# Variants of an antibody Fv against the helical face of NGK_1136

The surface that this antibody Fv covers on NGK_1136, a nucleoid-associated protein of Neisseria gonorrhoeae, is mostly helical and rich in aspartate and glutamate. Nonpolar side chains lie among the acids, and a short loop between strands borders the site.

Target sequence: MFGKAGLGGLMKQAQQMQENMKKAQAKLAETEIEGEAGNGLVKITMTCAHEVRKIDISPDLIQEAADDKEMLEDLILAALKSARGKAEETANKTMGAFTQDLPPGVGDFFR

Starting design: VH: QITLKESGPTLVKPTQTLTLTCTFSGFKFTKPLSRVSWIRQPPGKALEWLALIDGLDEKYNNPSLKSRLTVTKDTSKNQVVLTMTNMDPVDTATYYCARLTFINVFKYWGQGTLVTVSS VL: DIQMTQSPSSLSTSVGDRVTITCRASQGISNQLAWYQQKPGKAPKLLIYEASNLLSGVASRFSGSGSGTDFTFTISSLQPEDVATYFCQQAYSNPYTFGQGTKLEIK

The predicted pose of the binder on its target:
């Protein structure tokens, strides 16, 4: 169980899992999700590493913002919160799958 | 700053017509998404939406009161006017005017005016 | 018309307690639900729109959740200034309709 070869095998598995997690994190950094508010009046594209890539504001909302700037600002904040929540959910599902496949005790090593 | 204020009589007799005026400021009432509503609240009871008018003069009345309600506007005076016919003691309520946002919620309210209907 | 039913009709609890109020729509309304606070003699104040979006300037102890027909409003830790009546409103279609309200008091 028990010799160098057994311990060497566990270390190789841990190293391969670490490399796979790095690849998954790099993929998440380029995975885009879309948050929204106001039934799509504001749409925000964000990566799962939380980089905002695009903001799309309906022309109708822009016309109304002249009289109620605070509501536009609030919808932008709501869309950002939506995007961040979806990005975090996607990242947790992806990274959670890796930790579920780990041998007993190895997950603590990556904490 | 968006503000709204209700004015009109506080006491009417049964069968009379109620006329309430909402004077607003802080927005231009010329766009289709600018909407002002009348909402009432009987003492201790739920809010009831009555009617709205938009910046293009399109009007919508609550179907349960449709024949009794008329809503008009005078943009030169920054006013919206509610007329409600055949008042009855059950119509005793606080009457509000409020601005409806593009997402159909009431963010801006007047202070309200209590209208009592009694002999 | 879409009927909005709130529960409970009144609630008395202690400062620091978690408060939960529910609202049920008679048909699906997606996330098109708002929550208001109303103090005696005052107009309603909008707190939450689209079921869960907190209006800027509203305290973070207020929250909302739900979609479709069942919605929940929560105060995570009740404060003395939260004594009020709370209403839901469907923002889905005309005529816009309100829940009958929940009167919140402190013991």
């Amino acid at each position: 169980m028990f010799g160098k070869a057994g311990l060497g095998g566990l270390m190789k598995q841990a190293q391969q899992m670490q490399e796979n997690m790095k690849k998954a994190q790099a993929k998440l950094a380029e995975t885009e999700i879309e948050g929204e508010a106001g039934n799509g009046l504001v749409k925000i594209t964000m990566t799962c590493a939380h980089e905002v890539r695009k903001i799309d504001i309906s022309p109708d909302l822009i016309q109304e913002a002249a009289d109620d700037k605070e509501m536009l600002e609030d919808l932008i904040l709501a869309a950002l919160k939506s995007a961040r929540g979806k990005a975090e959910e996607t990242a947790n599902k992806t990274m959670g799958a890796f930790t579920q496949d780990l041998p007993p005790g190895v997950g603590d090593f990556f904490r | 700053q968006i503000t709204l204020k209700e004015s009109g009589p506080t006491l009417v007799k049964p069968t009379q017509t109620l006329t309430l005026t909402c004077t607003f400021s802080g927005f231009k009432f010329t766009k289709p998404l600018s909407r002002v509503s009348w909402i009432r609240q009987p003492p201790g009871k739920a809010l009831e939406w009555l009617a709205l008018i938009d910046g293009l003069d399109e009007k919508y009345n609550n179907p349960s009161l449709k024949s009794r309600l008329t809503v008009t506007k005078d943009t030169s005076k920054n006013q919206v006017v509610l007329t409600m016919t055949n008042m009855d003691p059950v119509d005793t309520a606080t009457y509000y005017c409020a601005r409806l946002t593009f997402i159909n919620v009431f963010k801006y309210w007047g202070q309200g005016t209590l209208v009592t209907v009694s002999s | 018309d879409i009927q909005m039913t709130q529960s409970p009709s009144s609630l008395s609890t202690s400062v620091g307690d978690r408060v939960t109020i529910t609202c049920r729509a008679s048909q699906g309304i997606s996330n098109q639900l708002a929550w208001y606070q109303q103090k005696p003699g005052k107009a309603p104040k909008l707190l939450i729109y689209e079921a869960s979006n907190l209006l800027s300037g509203v305290a973070s102890r207020f929250s909302g959740s739900g979609s479709g027909t069942d919605f929940t409003f929560t105060i995570s830790s009740l404060q003395p200034e939260d004594v009020a009546t709370y209403f839901c409103q469907q923002a889905y279609s005309n005529p816009y309709t309100f829940g009958q309200g929940t009167k919140l008091e402190i013991k």

All structures and binding outcomes described here come from computation, and none from measurement. Binder residues are marked HC (heavy chain) or LC (light chain), and unmarked residues belong to the target. Numbering is sequential along each chain. Each step is compared with the baseline, the best design up to that point.

## The target loop and the CDR-H1 edge

In the first step, LC Q32->N in CDR-L1 leaves predicted binding about the same. Glutamine and asparagine both hydrogen-bond to N39 in the target loop, so the contact appears to tolerate an amide that is shorter by a methylene group. The starting design remains the baseline.

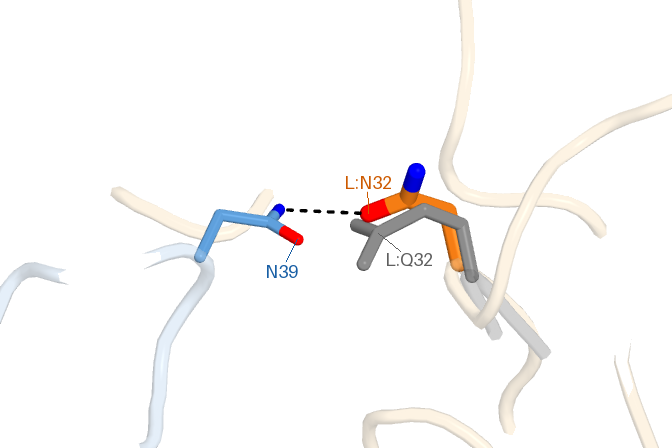
LC Q32->N beside N39, with the old side chain in gray, the new one in orange and the target in blue. Dashes in these pictures mark polar contacts in a single prediction; the text goes by what most predictions agree on, which may be fewer bonds.

HC K31->N, in CDR-H1, is probably neutral according to the model. The lysine forms a salt bridge with D67 and a hydrogen bond to the Q63 backbone. Asparagine hydrogen-bonds to the same partners, which suggests that a neutral donor can stand in for the charge.

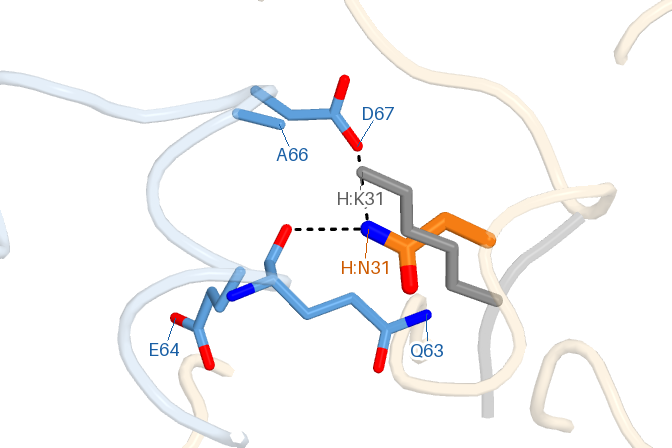
HC K31->N with target residues Q63, E64, A66 and D67.

Relative to the baseline, HC L33->D gives a binder predicted to be equivalent. Leucine packs against E64, whereas aspartate brings a negative charge close to that glutamate. Repulsion would normally carry a cost, and the contacts do not explain why none appears.

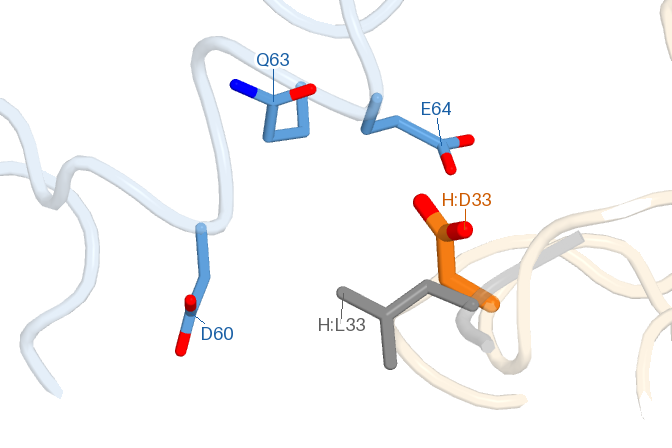
HC L33->D with target residues D60, Q63 and E64.

## CDR-H3 and the neighbouring framework

The paired substitution HC K28->R/K107->N makes predicted binding weaker. HC K28 only grazes D67, while the arginine forms a salt bridge and a backbone hydrogen bond with it. In CDR-H3, HC K107 gives up salt bridges with D68 and E70 for a hydrogen bond to D68, and HC Y108 loses its hold on D68. The losses around these acids may outweigh the gain at D67, although this step cannot separate the substitutions.

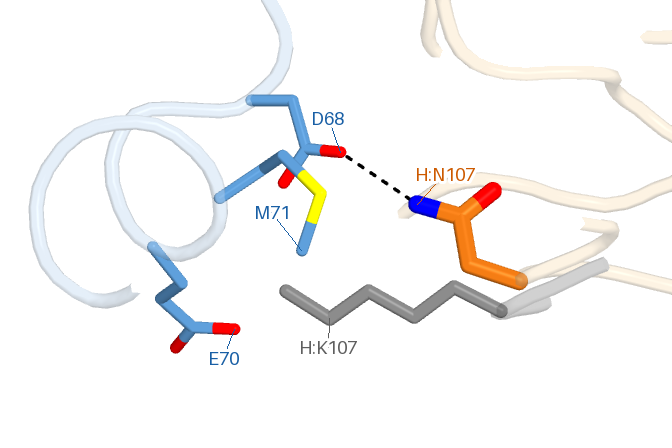
HC K107->N with target residues D68, E70 and M71.

For HC F102->V, the prediction is a probable improvement. The CDR-H3 phenylalanine rests against L41 and D60. Valine keeps the L41 contact and meets E64, while HC L33 takes up the packing on D60. A smaller residue may let the loop settle more comfortably against the helix. This variant becomes the baseline.

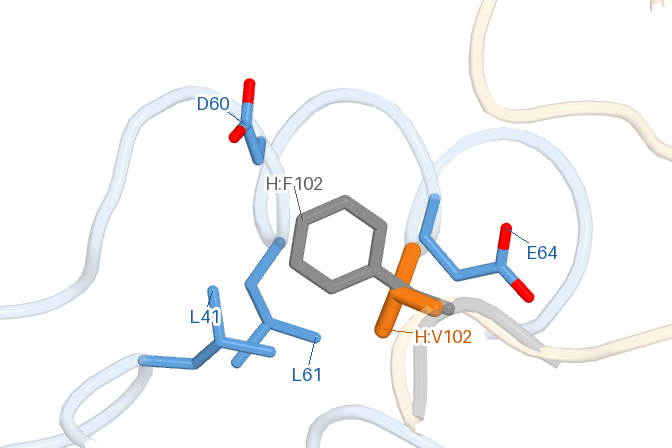
HC F102->V with target residues L41, D60, L61 and E64.

Against that baseline, LC Y49->N yields a far poorer binder in the model. This framework tyrosine lies across M71, D74 and L75 and hydrogen-bonds to the D74 backbone. Asparagine makes no lasting contact, and HC I103 also comes away from L75. A short polar side chain seems unable to cover the nonpolar part of the helix as the ring does.

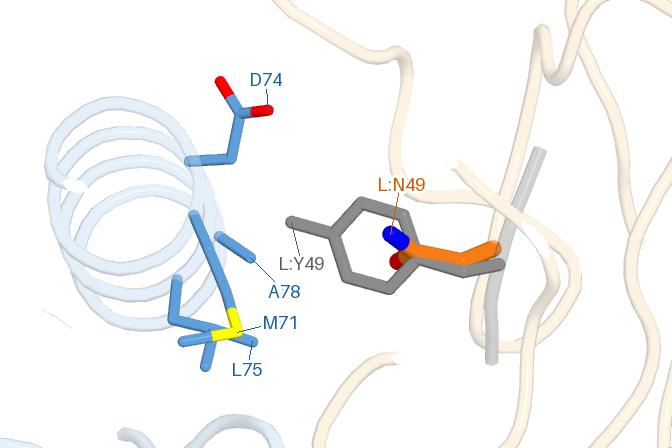
LC Y49->N with target residues M71, D74, L75 and A78.

HC V102->G/LC Q32->L weakens computed binding. Glycine replaces the valine's packing on L41 and E64 with a backbone hydrogen bond to E64. Leucine, which has no polar side-chain group, loses the glutamine's marginal contact with N39. The salt bridges from HC R99 to E64 and from HC K107 to E70 also disappear. Either substitution could be responsible, and neither is kept from this step.

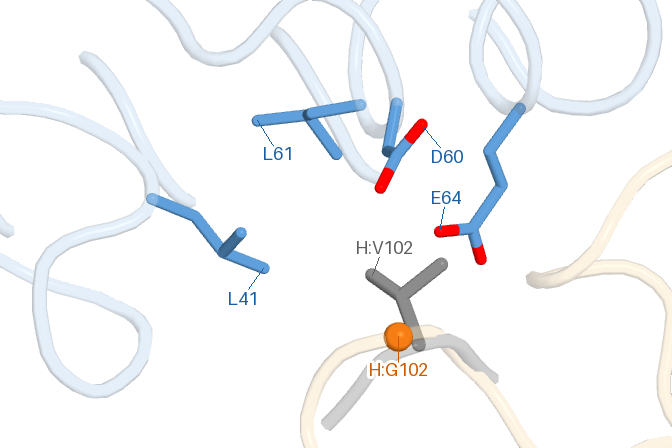
HC V102->G with target residues L41, D60, L61 and E64.

LC Y49->F is modelled as a probable gain. Without the hydroxyl, the hydrogen bond to the D74 backbone is gone, but the ring still covers M71 and D74 and now touches A78 instead of L75. Nearby, LC S52 gains backbone and side-chain hydrogen bonds to K81. Taken with the asparagine variant, this implies that the position's value lies in the ring and that the hydroxyl is dispensable. The baseline now carries HC V102 and LC F49.

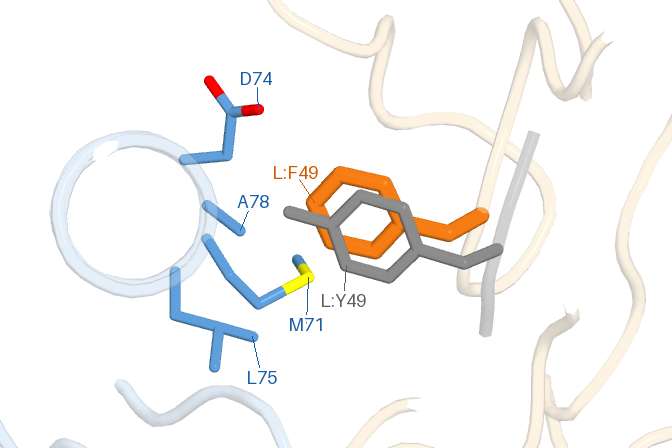
LC Y49->F with target residues M71, D74, L75 and A78.

Compared with this baseline, HC V102->G alone gives an equivalent predicted binder. Side-chain packing again gives way to a backbone hydrogen bond with E64. New packing of HC L33 on E64 and HC I103 on M71 may offset the losses, which include the salt bridge from HC K107 to E70. The result casts suspicion on LC Q32->L in the earlier pair, though the baseline has since changed. Valine stays in the baseline.

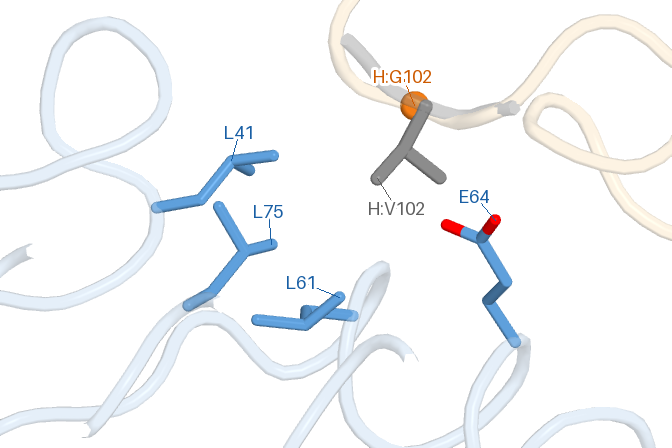
HC V102->G with target residues L41, L61, E64 and L75.

## CDR-L2 and positions around the contact surface

LC E50->T makes predicted binding slightly weaker. The CDR-L2 glutamate accepts a hydrogen bond from the backbone of G38, whereas threonine has no stable contact with the target. It is presumably too short to reach the loop, and the glutamate is retained.

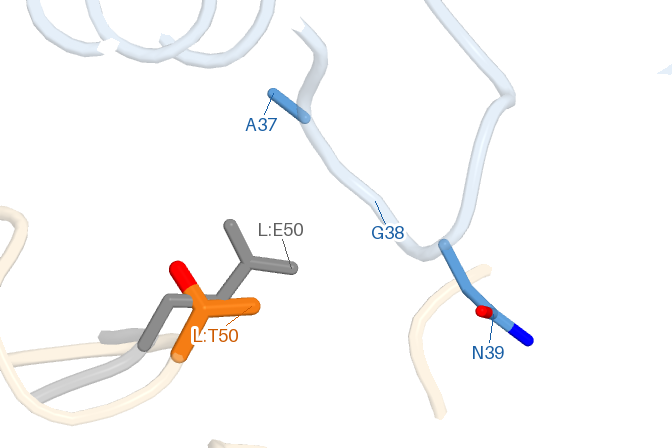
LC E50->T with target residues A37, G38 and N39.

LC A91->S, in CDR-L3, is a probable wash in the prediction. Neither alanine nor serine touches the target consistently, so the added hydroxyl has no evident partner there. Small shifts in packing elsewhere bring no net benefit.

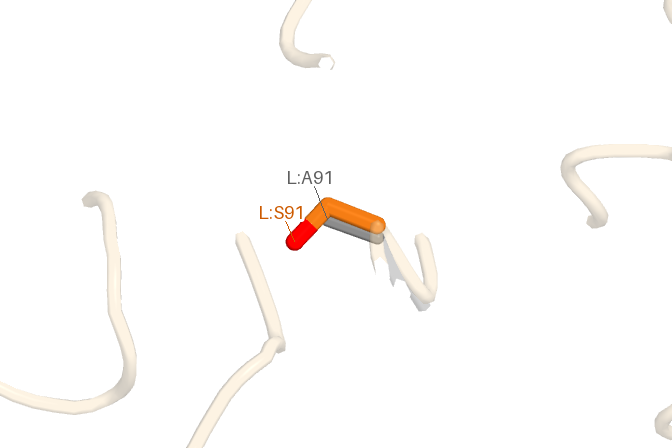
LC A91->S, with no target residue near enough to be drawn.

Relative to the baseline, HC L56->N/V102->G is predicted to make a slightly better binder. HC position 56, in CDR-H2, stays clear of the target as either leucine or asparagine. The glycine behaves as before, trading packing on L41 and E64 for a backbone hydrogen bond to E64. Because glycine alone is neutral on the same baseline, the small gain seems to require HC N56, by itself or in combination, for reasons the contacts do not reveal. Both substitutions join LC F49 in the new baseline.

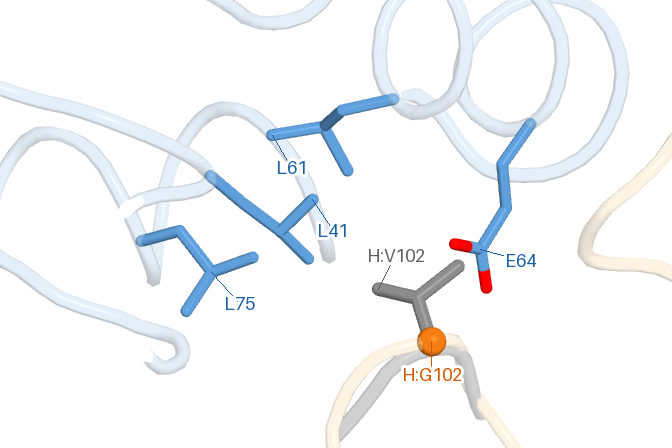
HC V102->G, made alongside HC L56->N, with target residues L41, L61, E64 and L75.

## The acidic stretch from D68 to D74

HC K107->N, now on its own, makes no appreciable difference to modelled binding. The lysine's packing and salt bridge at D68 become a hydrogen bond. HC Y108 loses its hydrogen bond to D68, and HC I2 shifts there from D67. This baseline already lacks the E70 salt bridge, so the lysine may have less to lose than when it is replaced together with HC K28. The lysine is kept.

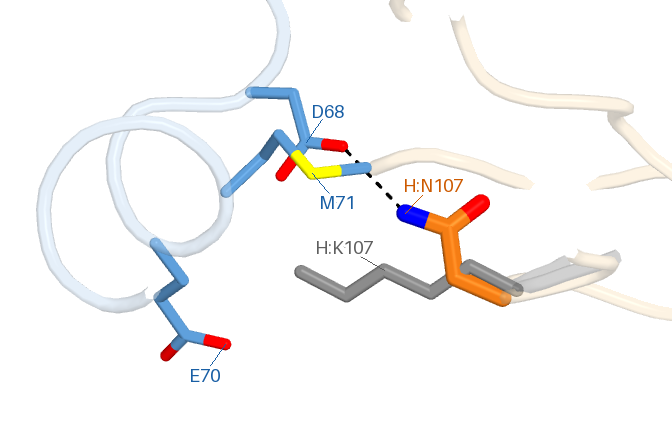
HC K107->N with target residues D68, E70 and M71.

For LC L55->Y, the model indicates a probable impairment. Leucine only brushes D74, while tyrosine packs against it, and HC K107 regains its salt bridge with E70. However, LC F49 loses contact with M71, HC I103 with G38, and HC I2 with D67. The bulkier side chain may win its local contact at the expense of the wider fit.

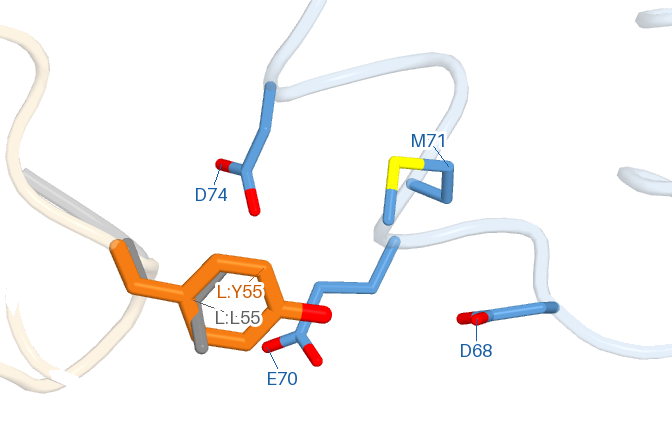
LC L55->Y with target residues D68, E70, M71 and D74.

Set against the baseline, LC S56->K gives a binder expected to be about as good. Serine hydrogen-bonds to D74 through both backbone and side chain. Lysine keeps the backbone bond, lies against E70 and forms a salt bridge with E73. The charge suits this acidic surface, but its benefit may be cancelled by the lost serine hydroxyl and by contacts lost elsewhere at G38, M71 and K81.

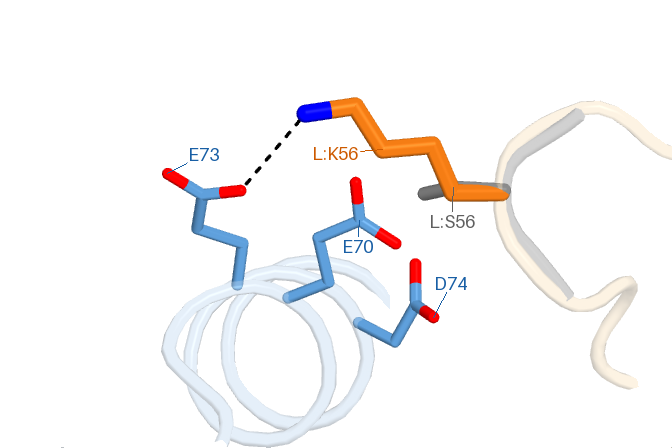
LC S56->K with target residues E70, E73 and D74.

## The flanks at D60 and N39

HC L33->N leaves predicted binding essentially unchanged. The leucine's packing on D60 and E64 is exchanged for a hydrogen bond to the D60 backbone. Since aspartate is also tolerated here, this position appears to depend little on hydrophobic contact.

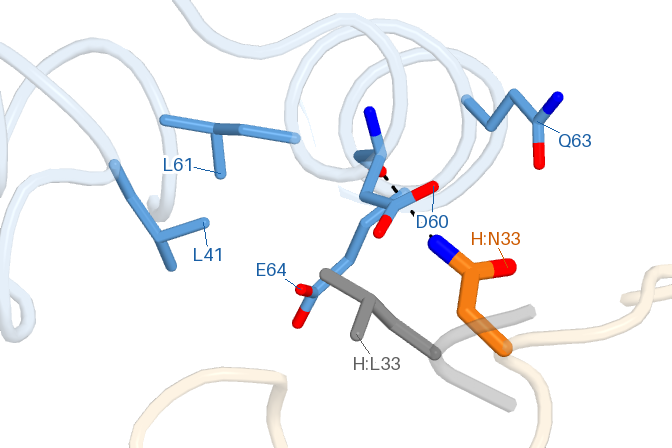
HC L33->N with target residues L41, D60, L61, Q63 and E64.

LC Q32->Y comes out of the model as probably neutral. Tyrosine preserves the hydrogen bond to N39 and adds packing against it, while HC I103 loses contact with M71. The larger side chain seems to fit without offering an advantage, and the baseline stands.

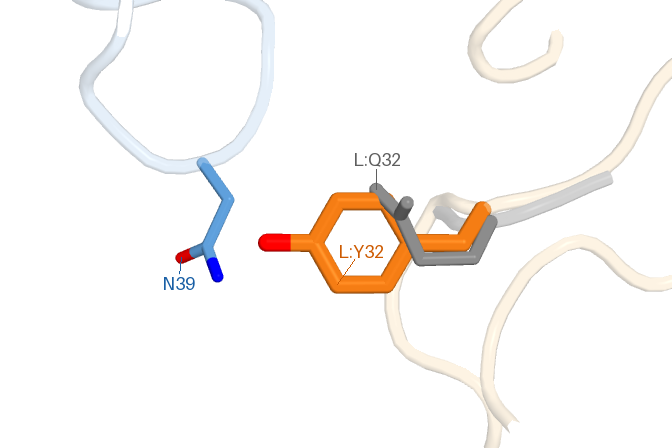
LC Q32->Y beside target residue N39.

## The resulting interface

The best design overall is the baseline established by HC L56->N/V102->G. It differs from the start by HC L56->N, HC F102->G and LC Y49->F. Its predicted binding is far better than that of the starting design, and the modelled interface is moderately confident.

Final design: VH: QITLKESGPTLVKPTQTLTLTCTFSGFKFTKPLSRVSWIRQPPGKALEWLALIDGNDEKYNNPSLKSRLTVTKDTSKNQVVLTMTNMDPVDTATYYCARLTGINVFKYWGQGTLVTVSS VL: DIQMTQSPSSLSTSVGDRVTITCRASQGISNQLAWYQQKPGKAPKLLIFEASNLLSGVASRFSGSGSGTDFTFTISSLQPEDVATYFCQQAYSNPYTFGQGTKLEIK

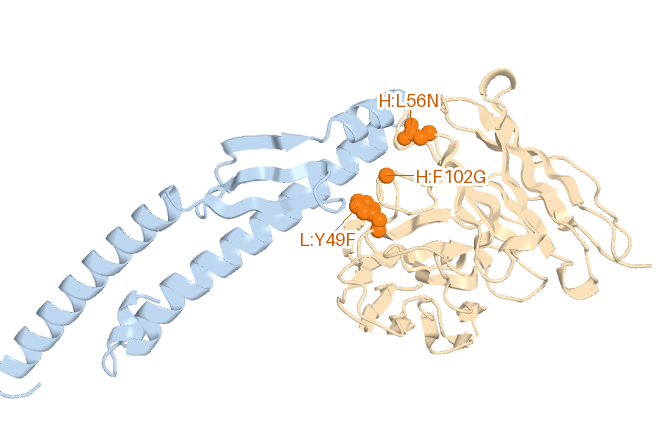
The whole final complex, with the target in pale blue, the binder in pale orange and the side chains that differ from the start as orange spheres.

## What the target asks of a binder

The predictions favor, above all, an aromatic ring at LC position 49 over M71, D74 and A78, with phenylalanine preferred to tyrosine. HC T101 and HC I103 complete the cover of M71 and L75. Between them, HC position 102 does best with a small residue, either valine or glycine. Asparagine at HC position 56 is slightly favored alongside that glycine, without a direct contact.

Around this core, the favored design meets the target's acids with basic or hydrogen-bonding groups: HC R99 at E64, HC K31 at D67, HC K107 and HC Y108 at D68, and LC S56 at D74. Asparagine can replace either lysine as a single substitution, and extra positive charge brings no predicted gain where it is tried. At the target loop, the model favors keeping LC E50 within reach of G38 and accepts glutamine, asparagine or tyrosine at LC position 32, all of which hydrogen-bond to N39.

The predictions argue most strongly against a short polar residue at LC position 49. They also disfavor a bulky ring at LC position 55, the pairs HC K28->R/K107->N and HC V102->G/LC Q32->L, and, more mildly, threonine at LC position 50.